The binder, a nanobody, covers a patch of helices and loops on a transposase from Cyanobacteriota, a surface where charged and hydrophobic side chains lie close together.

Target sequence: MVAAQKNTIASQVETLARLYLEGNPAEISDEAIAQMCDWLMGEFQQLPLNLQFSDYMRYDNPKQMFADIERGHLWVSADSYDGSIYPNPIYGFIFLAMHDYDHYLTGSDFTLEGEIAAYNAAAKRAPSLTIQKILYSEIVLRSAAHLFLGHAPNPKVVFP

Starting binder: QLQLVESGGGLVQAGGSMRLSCAASGTIIGFYIGWHRQAPGKQRELVARIGSDLAYYDDSVKGRFTISRDNTKNTVYLQMNSLKVEDTAVYYCAAIDVNNLQYPFTKYEYWGQGTQVTVSS

Numbering runs sequentially along each chain, without an antibody scheme. The binder's CDR1 and CDR2 loops face the target helices bearing Glu14 and Phe148, while CDR3 reaches the target loops around Tyr59 and Phe110. Structures and outcomes are computed, not measured, with each effect drawn from comparing predicted interfaces. The baseline is the best design so far, initially the starting binder.

## Design 1: Y32L

According to the structural model, Y32L leaves binding about the same. In CDR1, Tyr32 hydrogen-bonds to the target's Glu14 and Ala10 backbone and lies against Val13 and Phe148. Leucine keeps only the Phe148 contact, suggesting that hydrophobic packing can suffice here. The baseline stays.

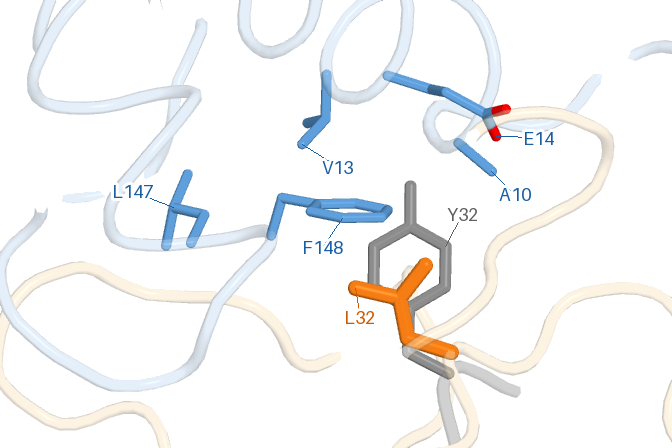
Y32L, with the old side chain gray, the new one orange, and target Ala10, Val13, Glu14, Leu147 and Phe148 blue. The close-ups each come from a single predicted structure, whose polar contacts are dashed; some don't hold up in repeat predictions, and the text doesn't count them.

## Design 2: D53F and Y103T

It seems that D53F with Y103T is highly unfavorable to predicted binding. Asp53 in CDR2 forms a salt bridge with target Arg18, and Tyr103 in CDR3 rests on target His146 and His151. The variant cannot be placed reliably, so the lost charge and ring are only possible causes. Neither change is kept.

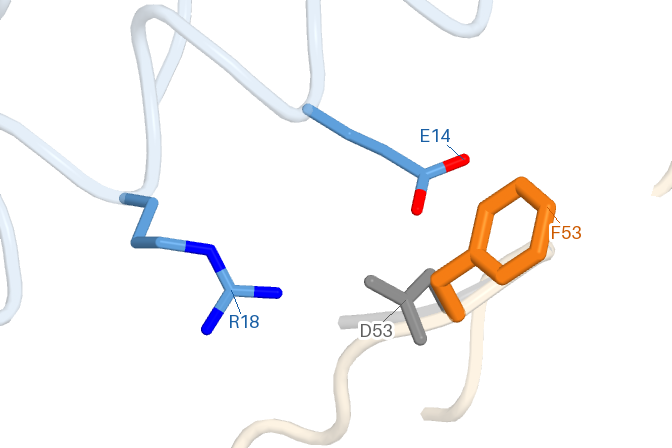
D53F laid onto the baseline pose, beside target Glu14 and Arg18.

## Design 3: L54D

Built from the baseline, the L54D variant is predicted to be a far weaker binder. Leu54 in CDR2 nestles among target Glu14, Arg18 and Phe148. No dependable pose emerges for aspartate, which plausibly sacrifices packing while bringing a negative charge near Glu14. Leucine stays.

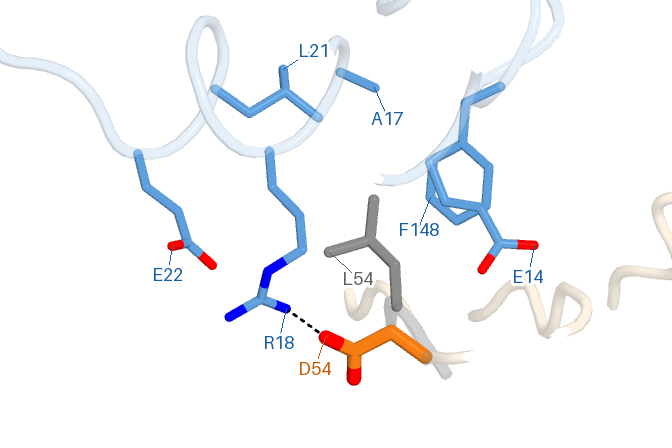
L54D among target Glu14, Ala17, Arg18, Leu21 and Phe148.

## Design 4: G51K

If G51K is introduced, the expected result is severely impaired binding. Gly51 in CDR2 only grazes target Glu14 and Phe148. The variant's pose is uncertain, but there may simply be no room for a long side chain. Glycine is retained.

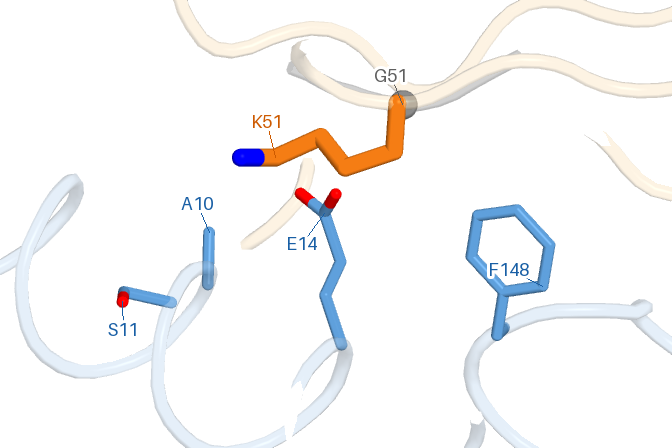
G51K laid onto the baseline pose, near target Ala10, Ser11, Glu14 and Phe148.

## Design 5: Y32K and G51H

Frankly, Y32K with G51H looks like a large step backward in the prediction. A charge replaces the binder's ring beside target Phe148, and a ring replaces its glycine near target Glu14. Either could disturb the fit, and no trustworthy pose separates them. Both are dropped.

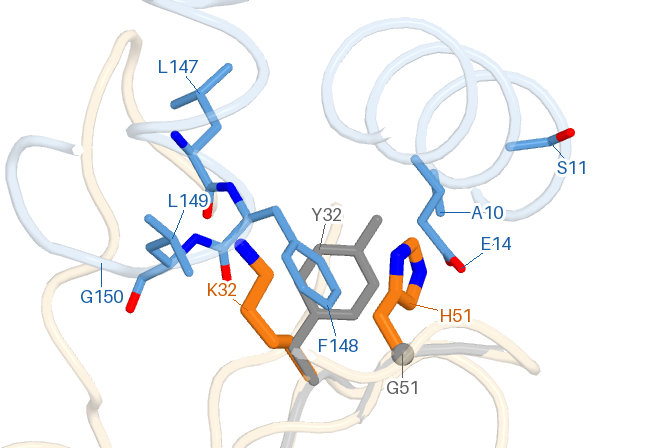
Y32K and G51H laid onto the baseline pose, near target Ala10, Glu14 and Phe148.

## Design 6: A55T

Computationally, the binder carrying A55T binds better than the baseline. Alanine and threonine at this CDR2 position both merely brush target Phe148, so the contacts do not explain the gain. A55T is carried forward.

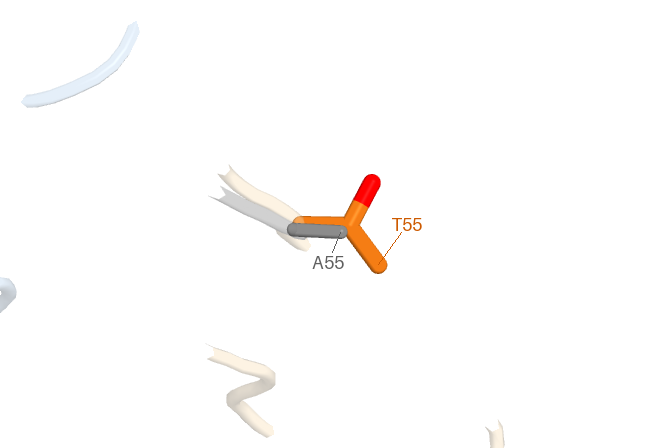
A55T, with no target residue close enough to draw.

## Design 7: I96F

The model indicates that I96F leaves binding essentially unaffected. Ile96 in CDR3 skims target Leu147, Leu149 and Gly150. The larger phenylalanine settles against Gly150 without evident benefit, and the baseline keeps isoleucine.

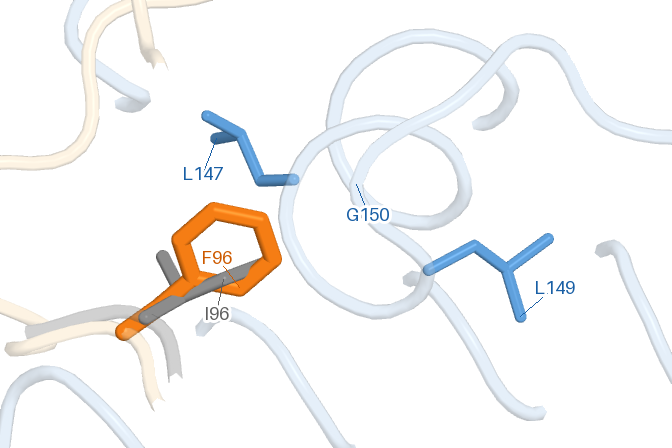
I96F beside target Leu147, Leu149 and Gly150.

## Design 8: Y32H

Y32H appears strongly unfavorable to modelled binding. Histidine keeps target Phe148 but loses tyrosine's hydrogen bonds and its contact with target Val13. Elsewhere, binder Asp97 gains a salt bridge to target Lys6, and binder Tyr103 leaves target Leu147. Leucine gives up the same hydrogen bonds without harm, so histidine's polarity may be the trouble. Tyrosine stays.

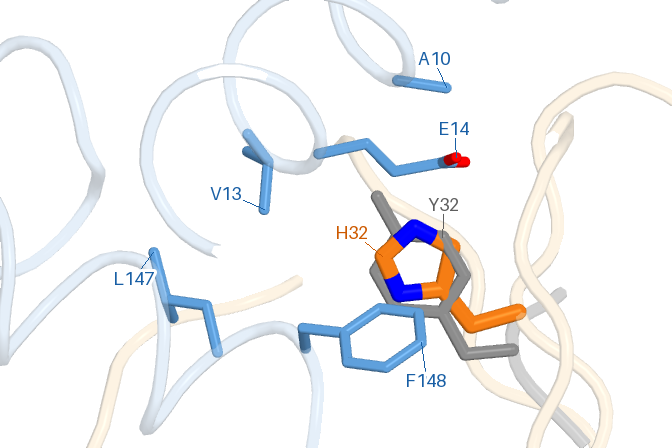
Y32H with target Ala10, Val13, Glu14 and Phe148.

## Design 9: I50L and Q102F

The variant combining I50L and Q102F is predicted to be the stronger binder. Position 50 in CDR2 remains at the fringe of target Phe148. In CDR3, Phe102 keeps glutamine's contacts with target Asp109 and Thr111 but loses Phe110. Binder Tyr103 reaches target Glu115, while binder Asp53 gains a backbone hydrogen bond to target Arg18 and approaches the like charge of Glu14. Neither change can be credited alone, and both enter the baseline.

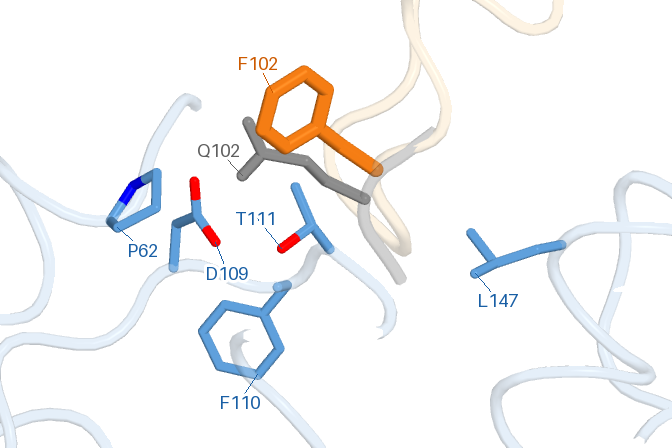
Q102F near target Asp109, Phe110 and Thr111.

## Design 10: Y32K and N99S

With Y32K and N99S introduced, the computed verdict is a large impairment. Binder Tyr32 lies against target Glu14 and Phe148, and Asn99 in CDR3 against target Lys6. The variant finds no convincing pose. Burying a charge at position 32 could be costly, though the shorter serine may contribute. The baseline stands.

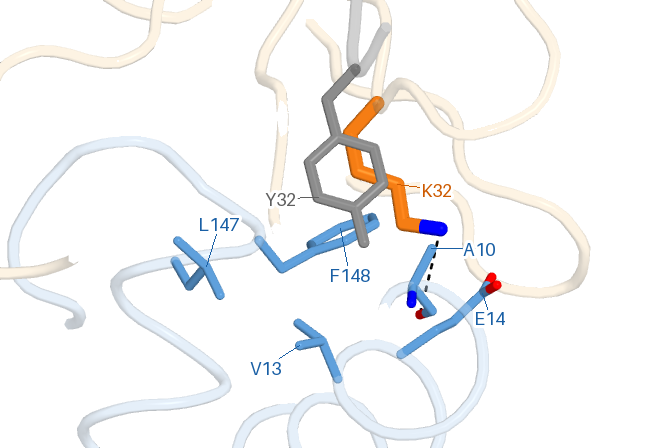
Y32K with target Ala10, Val13, Glu14 and Phe148.

## Design 11: Y56L

Y56L looks like a step backward for predicted binding. Tyr56 in CDR2 leans on target Leu149, whereas leucine meets target Leu21 and Phe148. The binder's framework Leu46 also loses target Leu149 and His151, and its Tyr103 trades target Glu115 for a backbone hydrogen bond with Phe110. Poorer coverage of Leu149 may explain the decline. Tyrosine is kept.

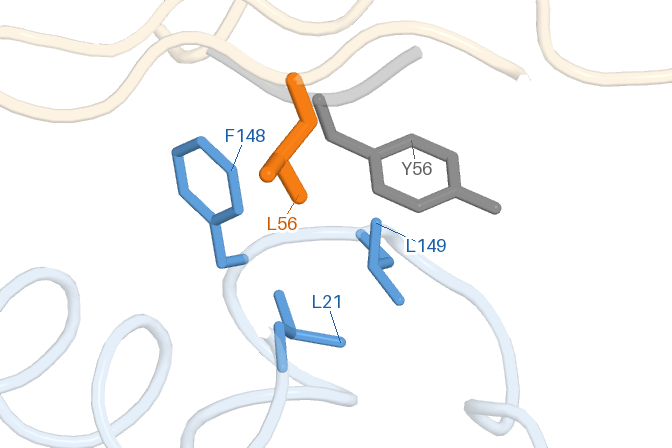
Y56L beside target Leu21, Phe148 and Leu149.

## Design 12: Y32H and P104V

In the computation, the binder carrying Y32H and P104V binds far less well than the baseline. Pro104 in CDR3 sits against target Met57 and may stiffen its own loop. The new contacts are uncertain, and since Y32H is damaging alone, valine's effect is unknown. Both changes are discarded.

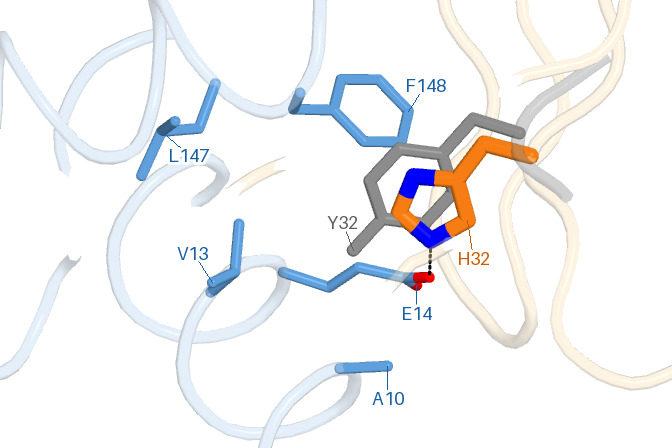
Y32H near target Ala10, Glu14, Leu147 and Phe148.

## Design 13: G30N and F102Q

According to the model, G30N with F102Q increases binding. Gly30 in CDR1 has no steady partner, and asparagine only lightly meets target Asn7. The binder's restored Gln102 contacts target Phe110 and Thr111 in place of Asp109 and Thr111, while its Tyr103 loses target Glu115 and Ser143. These shifts do not clearly explain the gain or assign it to either change. Both are carried forward.

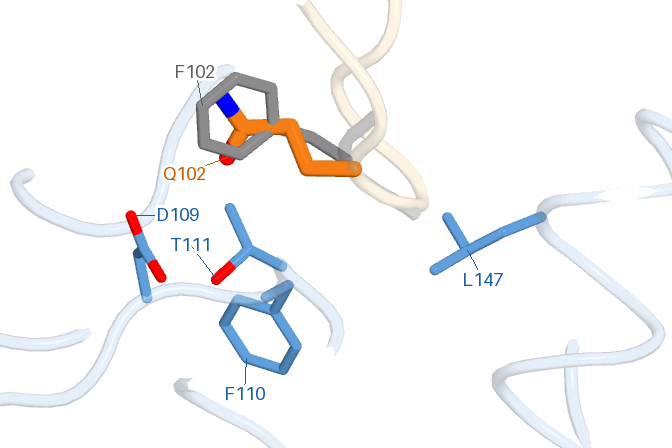
F102Q with target Asp109, Phe110, Thr111 and Leu147.

## Design 14: R49F

R49F seems very unfavorable to predicted binding. Arg49 in CDR2 lies along target Phe148 and hydrogen-bonds to the backbone of Phe148 and Leu149. Phenylalanine's side chain cannot donate such bonds, which may be why no reliable complex emerges. Arginine stays.

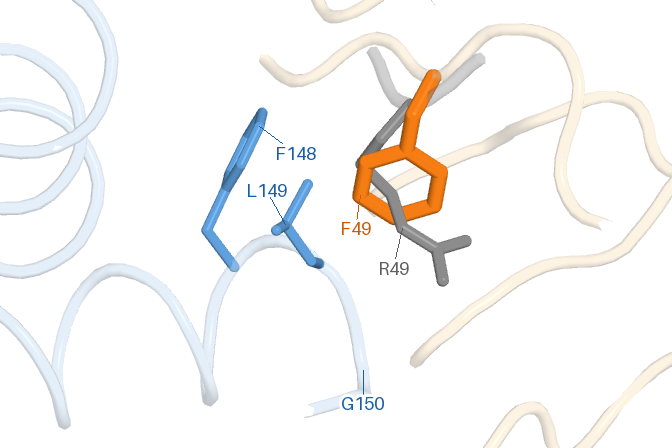
R49F beside target Phe148, Leu149 and Gly150.

## Design 15: Y32H and L101Y

Made from the baseline, the variant with Y32H and L101Y is expected to bind far more weakly. Binder His32 touches target Val13 and Phe148 and hydrogen-bonds to Glu14, but loses Ala10. In CDR3, Tyr101 presses on target Leu147, which leucine only skims, and Gln102 adds target Asp109. The added contacts apparently fail to offset histidine's cost, and neither change is kept.

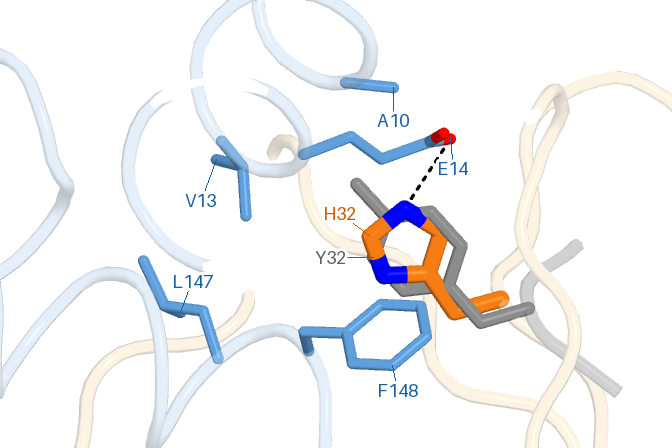
Y32H among target Ala10, Val13, Glu14 and Phe148.

## Design 16: Q102L and Y103G

If Q102L and Y103G are introduced, the prediction is essentially no change. Binder Leu102 has a looser hold than glutamine on target Phe110 and Thr111. Gly103 gives up tyrosine's contact with target His146 but forms a backbone-to-backbone hydrogen bond with Phe110, which may compensate. The baseline stands.

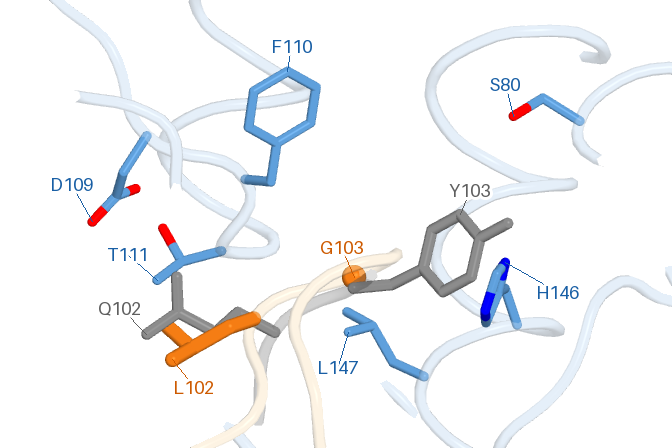
Q102L and Y103G near target Phe110, Thr111 and His146.

## Design 17: Q102N

Honestly, Q102N looks like a wash in the model. The binder's shorter amide keeps target Thr111 and loses Phe110, suggesting that this contact with Phe110 matters little. Glutamine remains.

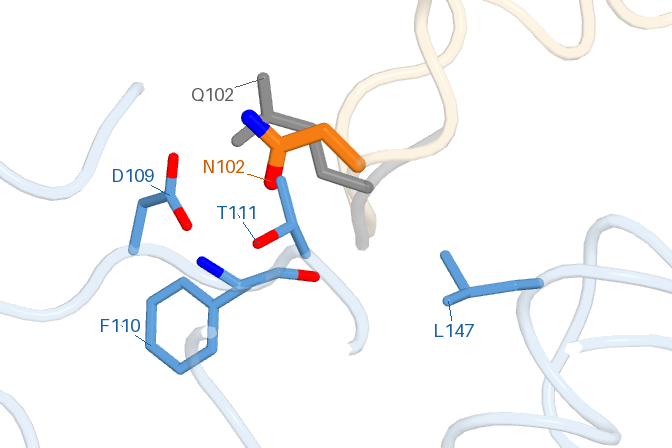
Q102N with target Asp109, Phe110, Thr111 and Leu147.

## What the predictions favor

The best design carries G30N, I50L and A55T, and is predicted to bind far better than the start, with a confidently modelled interface.

Its sequence: QLQLVESGGGLVQAGGSMRLSCAASGTIINFYIGWHRQAPGKQRELVARLGSDLTYYDDSVKGRFTISRDNTKNTVYLQMNSLKVEDTAVYYCAAIDVNNLQYPFTKYEYWGQGTQVTVSS

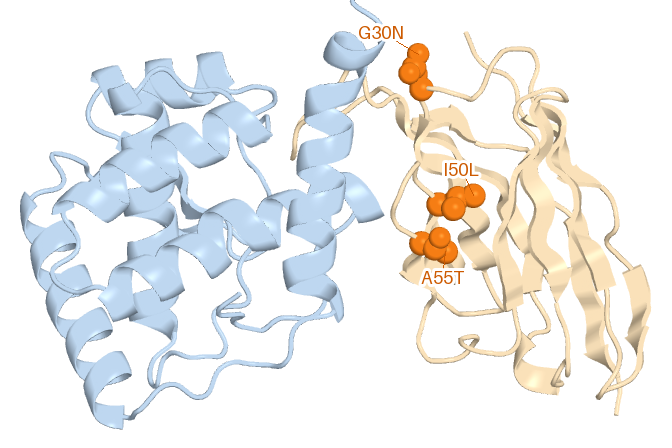
The final complex, with the target pale blue, the binder pale orange, and side chains that differ from the start as orange spheres.

The predictions favor a binder that fits closely around target Glu14 and Phe148. On the binder, that means a hydrogen-bond donor such as Arg49 for the target backbone, hydrophobic Leu54 and tiny Gly51, with aromatic Tyr56 covering target Leu149. Binder position 32 accepts tyrosine or leucine. Thr55 helps from the edge of the interface, while Asn30 and Leu50 are supported only as parts of paired changes.

The binder's Ser52 and Asp53 hydrogen-bond to target Glu14, and its Pro104 and Phe105 cover the target from Met57 to Pro62, though none is tested alone. Binder positions 96, 102 and 103 appear more forgiving. The changes to avoid are histidine and probably lysine at 32, phenylalanine at 49, bulk at 51, a negative charge at 54 and leucine at 56.